# Mutations in a nanobody against Rhodococcus rhodanese

The target was rhodanese from Rhodococcus: MSSELISPSEAVAGEATLVDVRSAPSRIEFGTLAGAIVVDKGDVAIEFGADNRDRSERIVVFCGSVEGSGPVVEKLKELGYTNVSHVDGGFPALRDDGLPIQGV

The starting nanobody, numbered sequentially along its chain, was: EVQLVESGGGLVKPGGSLRLSCAASGFTFSSKIMAWFRQAPGKEREFVSKIYPNGSIEYADSVKGRFTISRDNAKNSLYLQMNSLRAEDTAVYYCARQKSLLDPNDHIWGQGTLVTVSS

The predicted pose of the binder on its target:
């Protein structure tokens, strides 16, 4: 079952590709979630558009807020991804939940 | 269809070097945390090193300064350069793909490659 908006704990439960779409200054200042890949919002089609990439892959996007990650979720759905979510409360919620943060 | 195939193991004298390789297929290699573990006879499998998608690296204390993990995303390959080998490094070495951020036992494992350090 796909749900677009999920909690921080749901985001890291089980296997997912965790995608940080925050700006570079934000990542430098606050770090990023351990294990996340970094994708600038303008590069989503480049990173995820390859024909051989599995469109059933579970992808969880986060930005500074849901307003930043929502358009990325919609772009991924347009590219054919069927299991895409983003994090309620964005990166601050991931950090506040005590999840592992790595320096950039 | 996910496969991890290790190679490069063998017999080496103390102080010697070996380079292990792991060929990955059936998944998006560049998006995954990849790791090396090892298991000596009669012991539990233990963590050696991991490399994150962003290039961040962790090592077990026992191998810091001697082992270097790397990845080549274009070749879907994970590597472990092992220098200054000791008898204690004798083990079967496993390539692993970490599935869960929080569960250290939730991996997909290769078949392993044997490294023997002996005079």
């Amino acid at each position: 079952m796909s749900s677009e908006l999920i909690s921080p704990s749901e985001a890291v439960a089980g296997e997912a590709t965790l995608v940080d779409v925050r700006s570079a200054p934000s990542r430098i200042e606050f770090g990023t979630l351990a294990g996340a890949i970094v994708v600038d919002k303008g590069d989503v089609a480049i990173e995820f558009g390859a024909d051989n990439r599995d469109r059933s892959e579970r992808i969880v996007v986060f930005c500074g807020s849901v307003e930043g990650s929502g358009p990325v979720v919609e772009k991924l759905k347009e590219l054919g991804y069927t299991n895409v979510s983003h994090v309620d409360g964005g990166f601050p919620a991931l950090r506040d939940d005590g999840l592992p943060i790595q320096g950039v | 269809e996910v496969q991890l195939v290790e190679s490069g193991g063998g017999l080496v004298k103390p102080g010697g070097s070996l380079r292990l390789s792991c060929a990955a297929s059936g998944f998006t290699f560049s998006s995954k945390i990849m790791a090396w573990f090892r298991q000596a006879p009669g012991k539990e499998r233990e963590f050696v090193s991991k490399i994150y998608p962003n290039g961040s690296i962790e090592y077990a204390d026992s191998v810091k300064g001697r082992f270097t993990i790397s990845r080549d995303n274009a070749k879907n390959s994970l590597y472990l350069q092992m220098n200054s080998l000791r008898a204690e490094d004798t083990a079967v070495y496993y390539c692993a793909r970490q599935k869960s951020l929080l569960d250290p036992n939730d991996h997909i494992w290769g078949q392993g490659t044997l490294v023997t350090v002996s005079s």

All structures and outcomes reported here were computed with a structural model and, though plausible, have not been confirmed by experiment.

## Leucine in place of Lys99

The first variant put leucine in place of Lys99 in the binder's CDR3. The starting design had no reliable placement on the target, so the lysine's partners were unknown. Predicted affinity fell. The variant could not be placed either, leaving the loss unexplained.

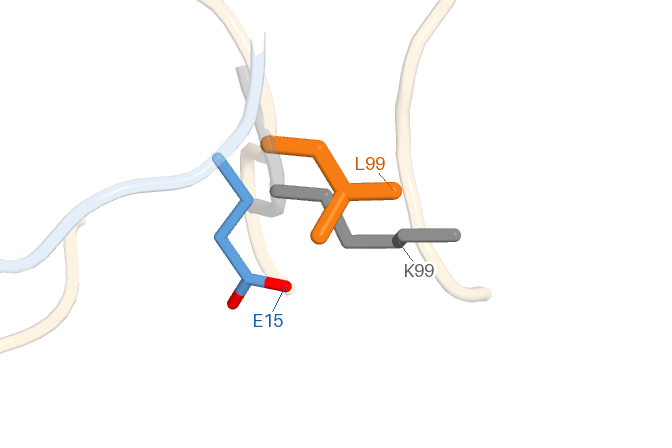
Leucine (orange) in place of binder Lys99 (gray), with target Glu15 (blue). Only one of the repeated predictions is pictured each time, with dashes for its possible hydrogen bonds; a bond that most other predictions lack is treated as absent in the text.

## Tyrosine in place of Ser100

The starting design next received tyrosine in place of Ser100, a CDR3 residue whose contacts were equally uncertain. This too was a poorer predicted binder, and no dependable complex emerged to suggest why.

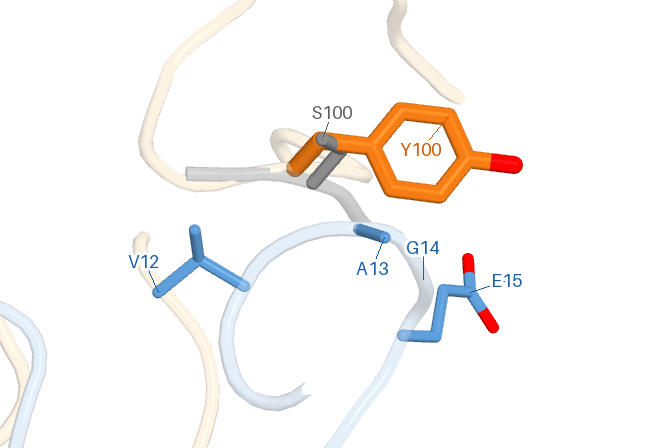
Tyrosine in place of binder Ser100, with target Val12, Ala13, Gly14 and Glu15.

## Histidine in place of Thr28, threonine in place of Asn54

This variant combined histidine in place of Thr28 in CDR1 with threonine in place of Asn54 in CDR2, both at binder positions without known partners. Predicted affinity rose sharply, and the variant became the current lead.

The nanobody now had a defined position. Its His28 lay against target Arg53 and hydrogen-bonded to it, while its Thr54 grazed target Thr32, Ala36 and Gln102. These contacts may have helped seat the loops, but neither mutation could be credited alone.

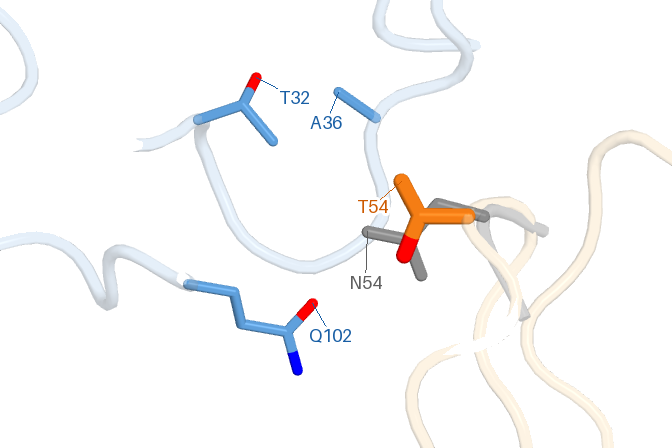
Threonine in place of binder Asn54, with target Thr32, Ala36 and Gln102.

## Glutamate in place of Thr54

Glutamate in place of binder Thr54 brought a charge to the position skimming target Thr32, Ala36 and Gln102. Predicted affinity fell, so threonine stayed.

The glutamate hydrogen-bonded to the backbone of target Gly35, and binder Lys99 gained a backbone hydrogen bond with target Glu15. However, binder Tyr52 lost its packing against target Gln102, as did binder Leu101 against target Leu33 and Ala34. The new bonds apparently did not repay those losses.

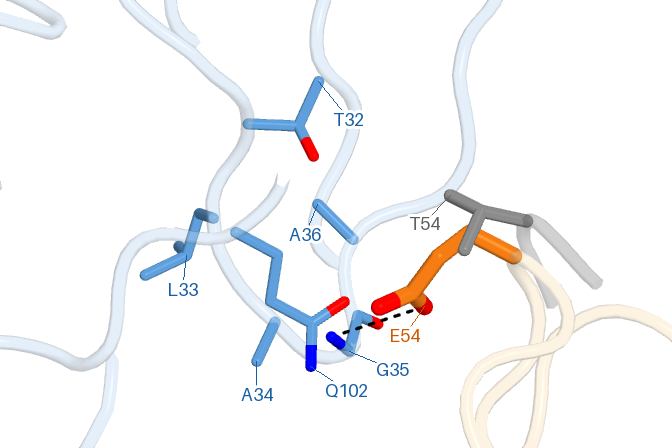
Glutamate in place of binder Thr54, with target Thr32 to Ala36 and Gln102.

## Phenylalanine in place of Leu101

In CDR3, binder Leu101 nestled among target Val12, Leu33, Ala34 and Pro100. Phenylalanine in its place made a far poorer predicted binder, which could no longer be positioned reliably. This hydrophobic patch probably accommodated a branched aliphatic chain more easily than a rigid, larger ring.

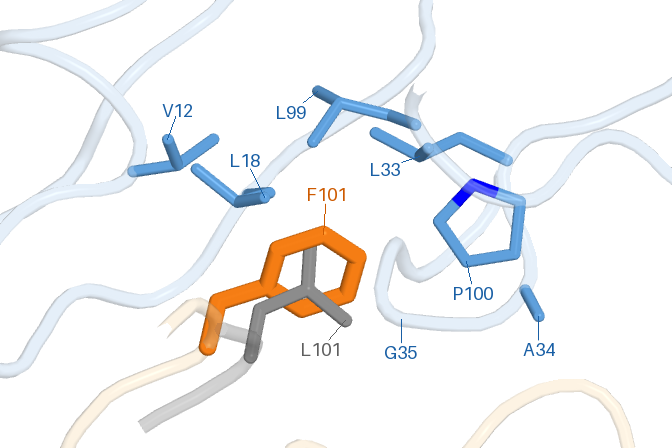
Phenylalanine in place of binder Leu101, with target residues including Val12, Leu33, Ala34 and Pro100.

## Aspartate in place of Ser31, glutamate in place of Thr54

Aspartate in place of binder Ser31 was paired with glutamate in place of binder Thr54. The CDR1 serine had only brushed target Thr17, Gly35, Ile37, Arg53 and Glu57, and the threonine target Thr32, Ala36 and Gln102. Predicted affinity rose, and both mutations were carried forward.

Binder Asp31 formed a salt bridge with target Arg53 and packed against target Thr17 and Ile37, despite the nearby negative charges of target Glu47 and Glu57. Binder Glu54 rested on target Ile37 and Val38, hydrogen-bonding to the latter's backbone. Since the glutamate alone had been unfavorable, the aspartate likely drove the gain.

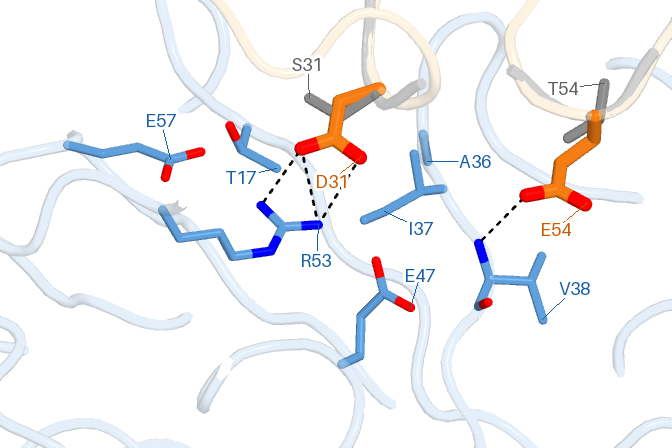
Aspartate and glutamate in place of binder Ser31 and Thr54, with target residues including Ile37, Val38 and Arg53.

## Phenylalanine in place of Glu54, lysine in place of Leu102

The binder received phenylalanine in place of Glu54, which contacted target Ile37 and Val38, and lysine in place of Leu102, a CDR3 residue lying on target Val12, Leu99 and Pro100. The result was a poorer predicted binder.

Phenylalanine kept the packing but lost the hydrogen bond. Lysine met target Val12 and Ala13, with a backbone hydrogen bond to the valine, and binder Leu101 exchanged target Pro100 for Leu18. Either mutation could have been responsible.

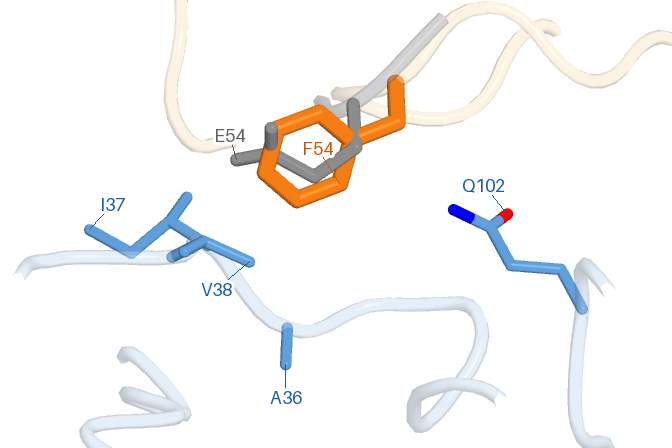
Phenylalanine in place of binder Glu54, with target Ala36, Ile37, Val38 and Gln102.

## Valine in place of His28

Valine was tried in place of binder His28, which leaned on target Arg53. With a rise in predicted affinity, this variant became the current lead. Valine packed against the same arginine, so a small nonpolar group seemed sufficient, although the contacts did not explain its advantage.

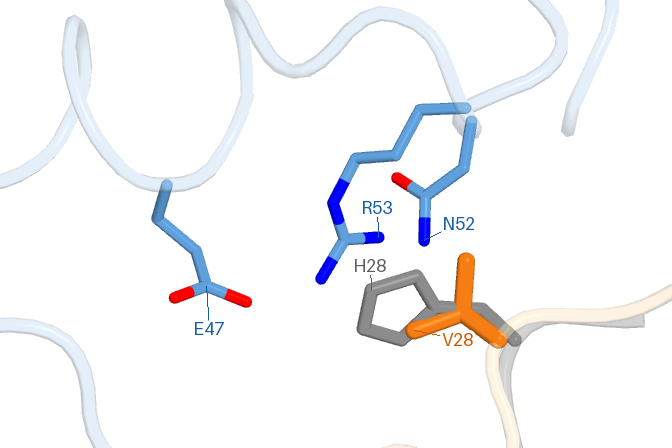
Valine in place of binder His28, with target Glu47, Asn52 and Arg53.

## Serine in place of Asp31

Serine in place of binder Asp31 restored the original residue where aspartate had touched target Ile37 and formed a salt bridge with target Arg53. Predicted affinity fell steeply, and the nanobody's placement became uncertain. Neutral serine could not supply the charge pair, which probably anchored CDR1.

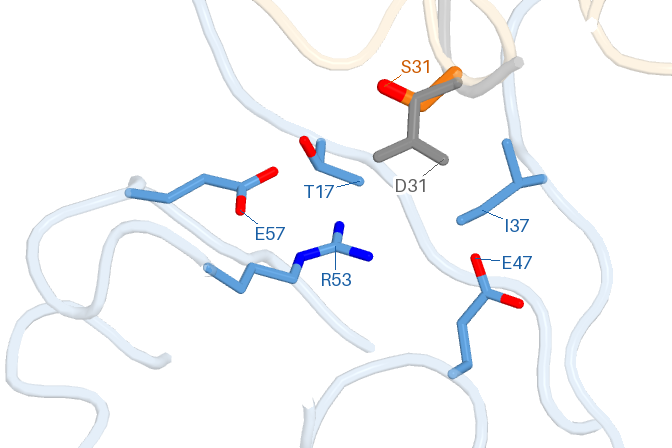
Serine in place of binder Asp31, with target Thr17, Ile37, Glu47, Arg53 and Glu57.

## Tyrosine in place of Lys99

In the current lead, Lys99 lay against target Glu15. Tyrosine in its place gave a much poorer predicted binder, with no trustworthy arrangement on the target. Together with the earlier leucine result, this suggested that a flexible, positive side chain suited the acidic neighbor.

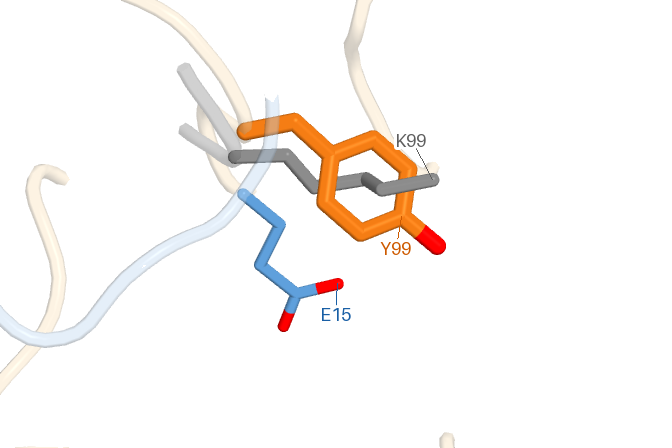
Tyrosine in place of binder Lys99, with target Glu15.

## Isoleucine in place of Glu54

The next mutation put isoleucine in place of binder Glu54, which packed against target Val38 and hydrogen-bonded to its backbone. This better predicted binder took over as the current lead.

Isoleucine made only glancing contact with target Thr32, Ala36, Val38, Gln102, Gly103 and Val104, so tight packing did not explain the gain. As threonine had also outperformed glutamate, the site may have preferred an uncharged, beta-branched residue, avoiding the cost of stripping water from a carboxylate.

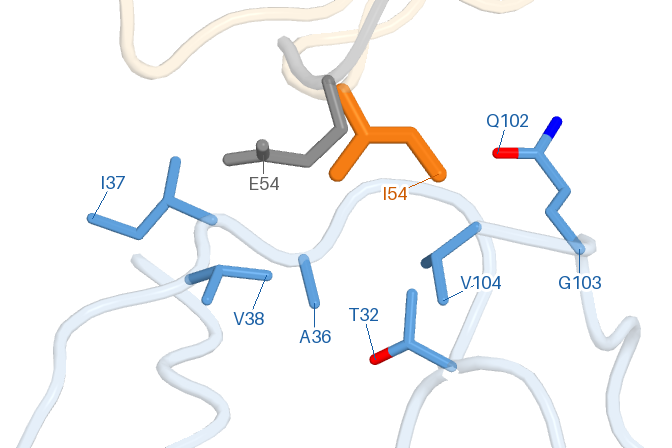
Isoleucine in place of binder Glu54, with target residues including Thr32, Ala36, Val38 and Gln102.

## Valine in place of Arg97, tryptophan in place of Leu101

The binder's CDR3 took valine in place of Arg97, a salt-bridge partner of target Glu15, and tryptophan in place of Leu101, still seated on target Val12, Leu33, Ala34 and Pro100. A large fall in predicted affinity followed.

Valine made no lasting contact. Tryptophan lay on target Val12, Leu18, Gly35, Leu99 and Pro100, and binder Ser56 lost its hydrogen bond to target Gln102. The missing charge, the bulky ring or both may have been to blame.

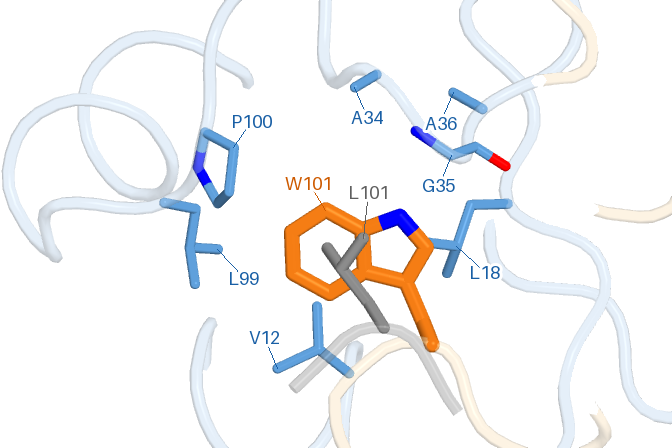
Tryptophan in place of binder Leu101, with target residues including Val12, Leu18, Leu99 and Pro100.

## Serine in place of Asp31, glutamine in place of Arg97

Serine in place of Asp31 and glutamine in place of Arg97 changed the binder residues paired with target Arg53 and Glu15, respectively. The variant was a far poorer predicted binder. Serine merely skimmed target Thr17, Gly35 and Ile37, and glutamine scarcely reached target Glu15. Loss of the salt bridges was the likely cause, though their shares could not be separated.

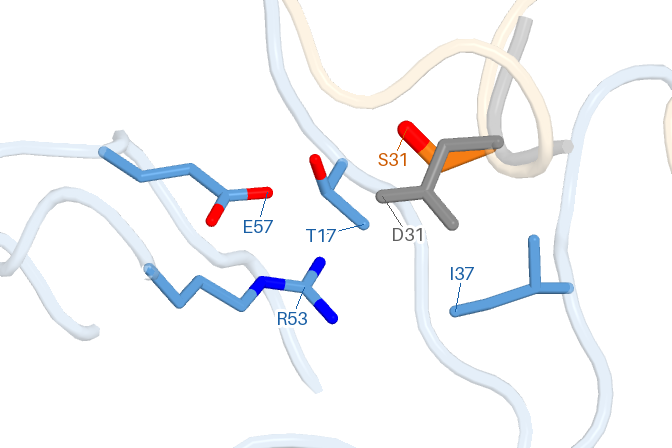
Serine in place of binder Asp31, with target Thr17, Ile37, Arg53 and Glu57.

## Threonine in place of Ile33

Binder Ile33 in CDR1 rested on target Gly35. With threonine in its place, predicted affinity was essentially unchanged, and the current lead was retained. The smaller residue touched the glycine only lightly, while binder Tyr52 now packed against it, perhaps compensating.

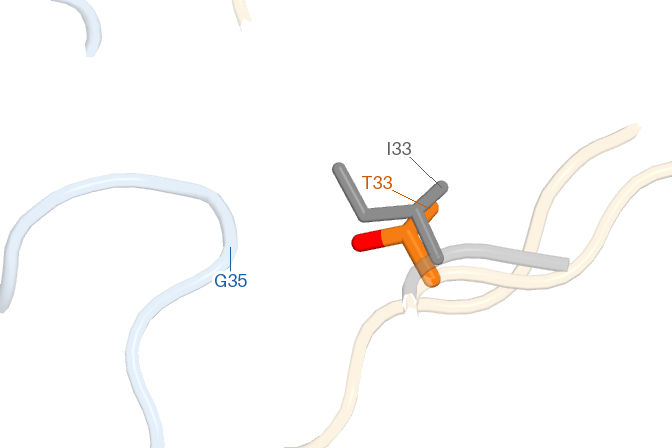
Threonine in place of binder Ile33, with target Gly35.

## Proline in place of Ser56

Proline was introduced in place of binder Ser56, a CDR2 residue hydrogen-bonded to target Gln102. Predicted affinity fell. Proline packed against the glutamine but, having neither a hydroxyl nor a backbone amide hydrogen, probably could not replace the polar interaction.

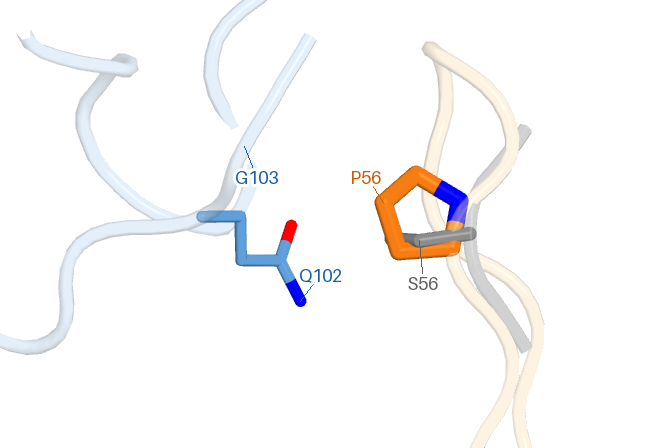
Proline in place of binder Ser56, with target Gln102 and Gly103.

## Glutamine in place of Ile54 and Leu102

This variant carried glutamine in place of both binder Ile54, loosely touching target Val38 and its surroundings, and binder Leu102, which lay on target Val12. It was a poorer predicted binder than the current lead.

Binder Gln54 packed against target Val38, while binder Gln102 met target Val12 and Ala13 and formed a backbone hydrogen bond with the valine. Binder Leu101 again traded target Pro100 for Leu18. The resemblance to the lysine variant suggested that a polar residue at binder position 102 unsettled its neighbor, although position 54 had changed both times.

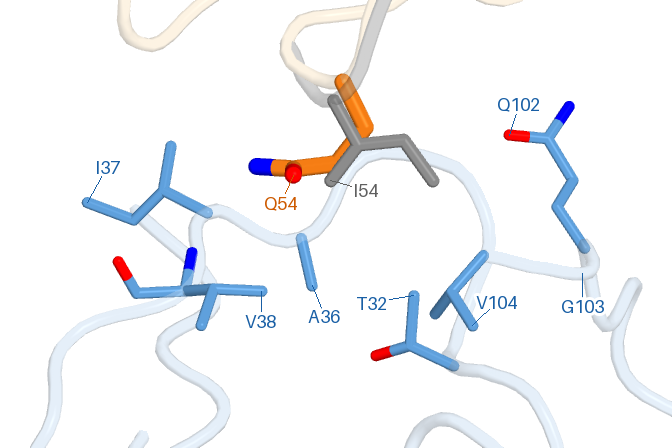
Glutamine in place of binder Ile54, with target residues including Ala36, Val38 and Gln102.

## The final design and the target's preferences

The best design carried valine in place of Thr28, aspartate in place of Ser31 and isoleucine in place of Asn54. It was a far better predicted binder than the start, with a confidently modelled interface.

Its sequence was: EVQLVESGGGLVKPGGSLRLSCAASGFVFSDKIMAWFRQAPGKEREFVSKIYPIGSIEYADSVKGRFTISRDNAKNSLYLQMNSLRAEDTAVYYCARQKSLLDPNDHIWGQGTLVTVSS

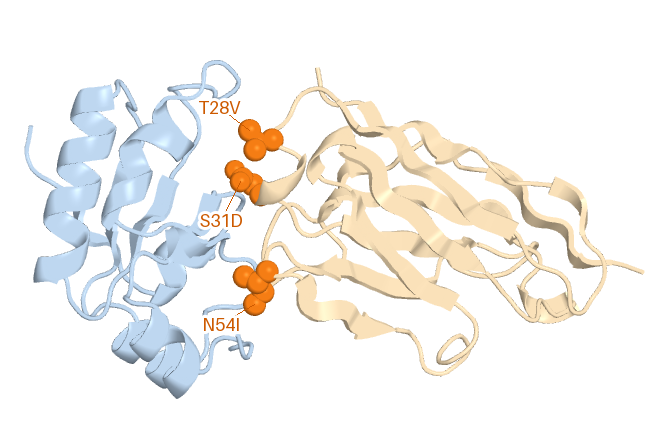
The final complex, with the target pale blue, the binder pale orange and the mutated side chains as orange spheres.

The predictions favored complementary charges alongside closely fitted hydrophobic packing. Target Arg53 was best served by an acidic partner, binder Asp31, with compact Val28 beside it. Target Glu15 was met by basic binder residues, with Lys32 and Arg97 forming salt bridges and Lys99 packing against it. Binder Leu101 suited the patch of target Val12, Leu33, Ala34 and Pro100, probably helped by nonpolar binder Leu102.

In the binder's CDR2, the predictions favored uncharged, branched Ile54 and hydrogen-bonding Ser56. Its Tyr52 and Pro53 covered target Ala34 to Ile37 but were never varied, while binder position 33 tolerated threonine. The predictions argued against neutralizing binder positions 31 and 99, aromatic bulk at 101 and proline at 56. Less certainly, because those mutations came only in pairs, they also disfavored losing binder Arg97 or making position 102 polar.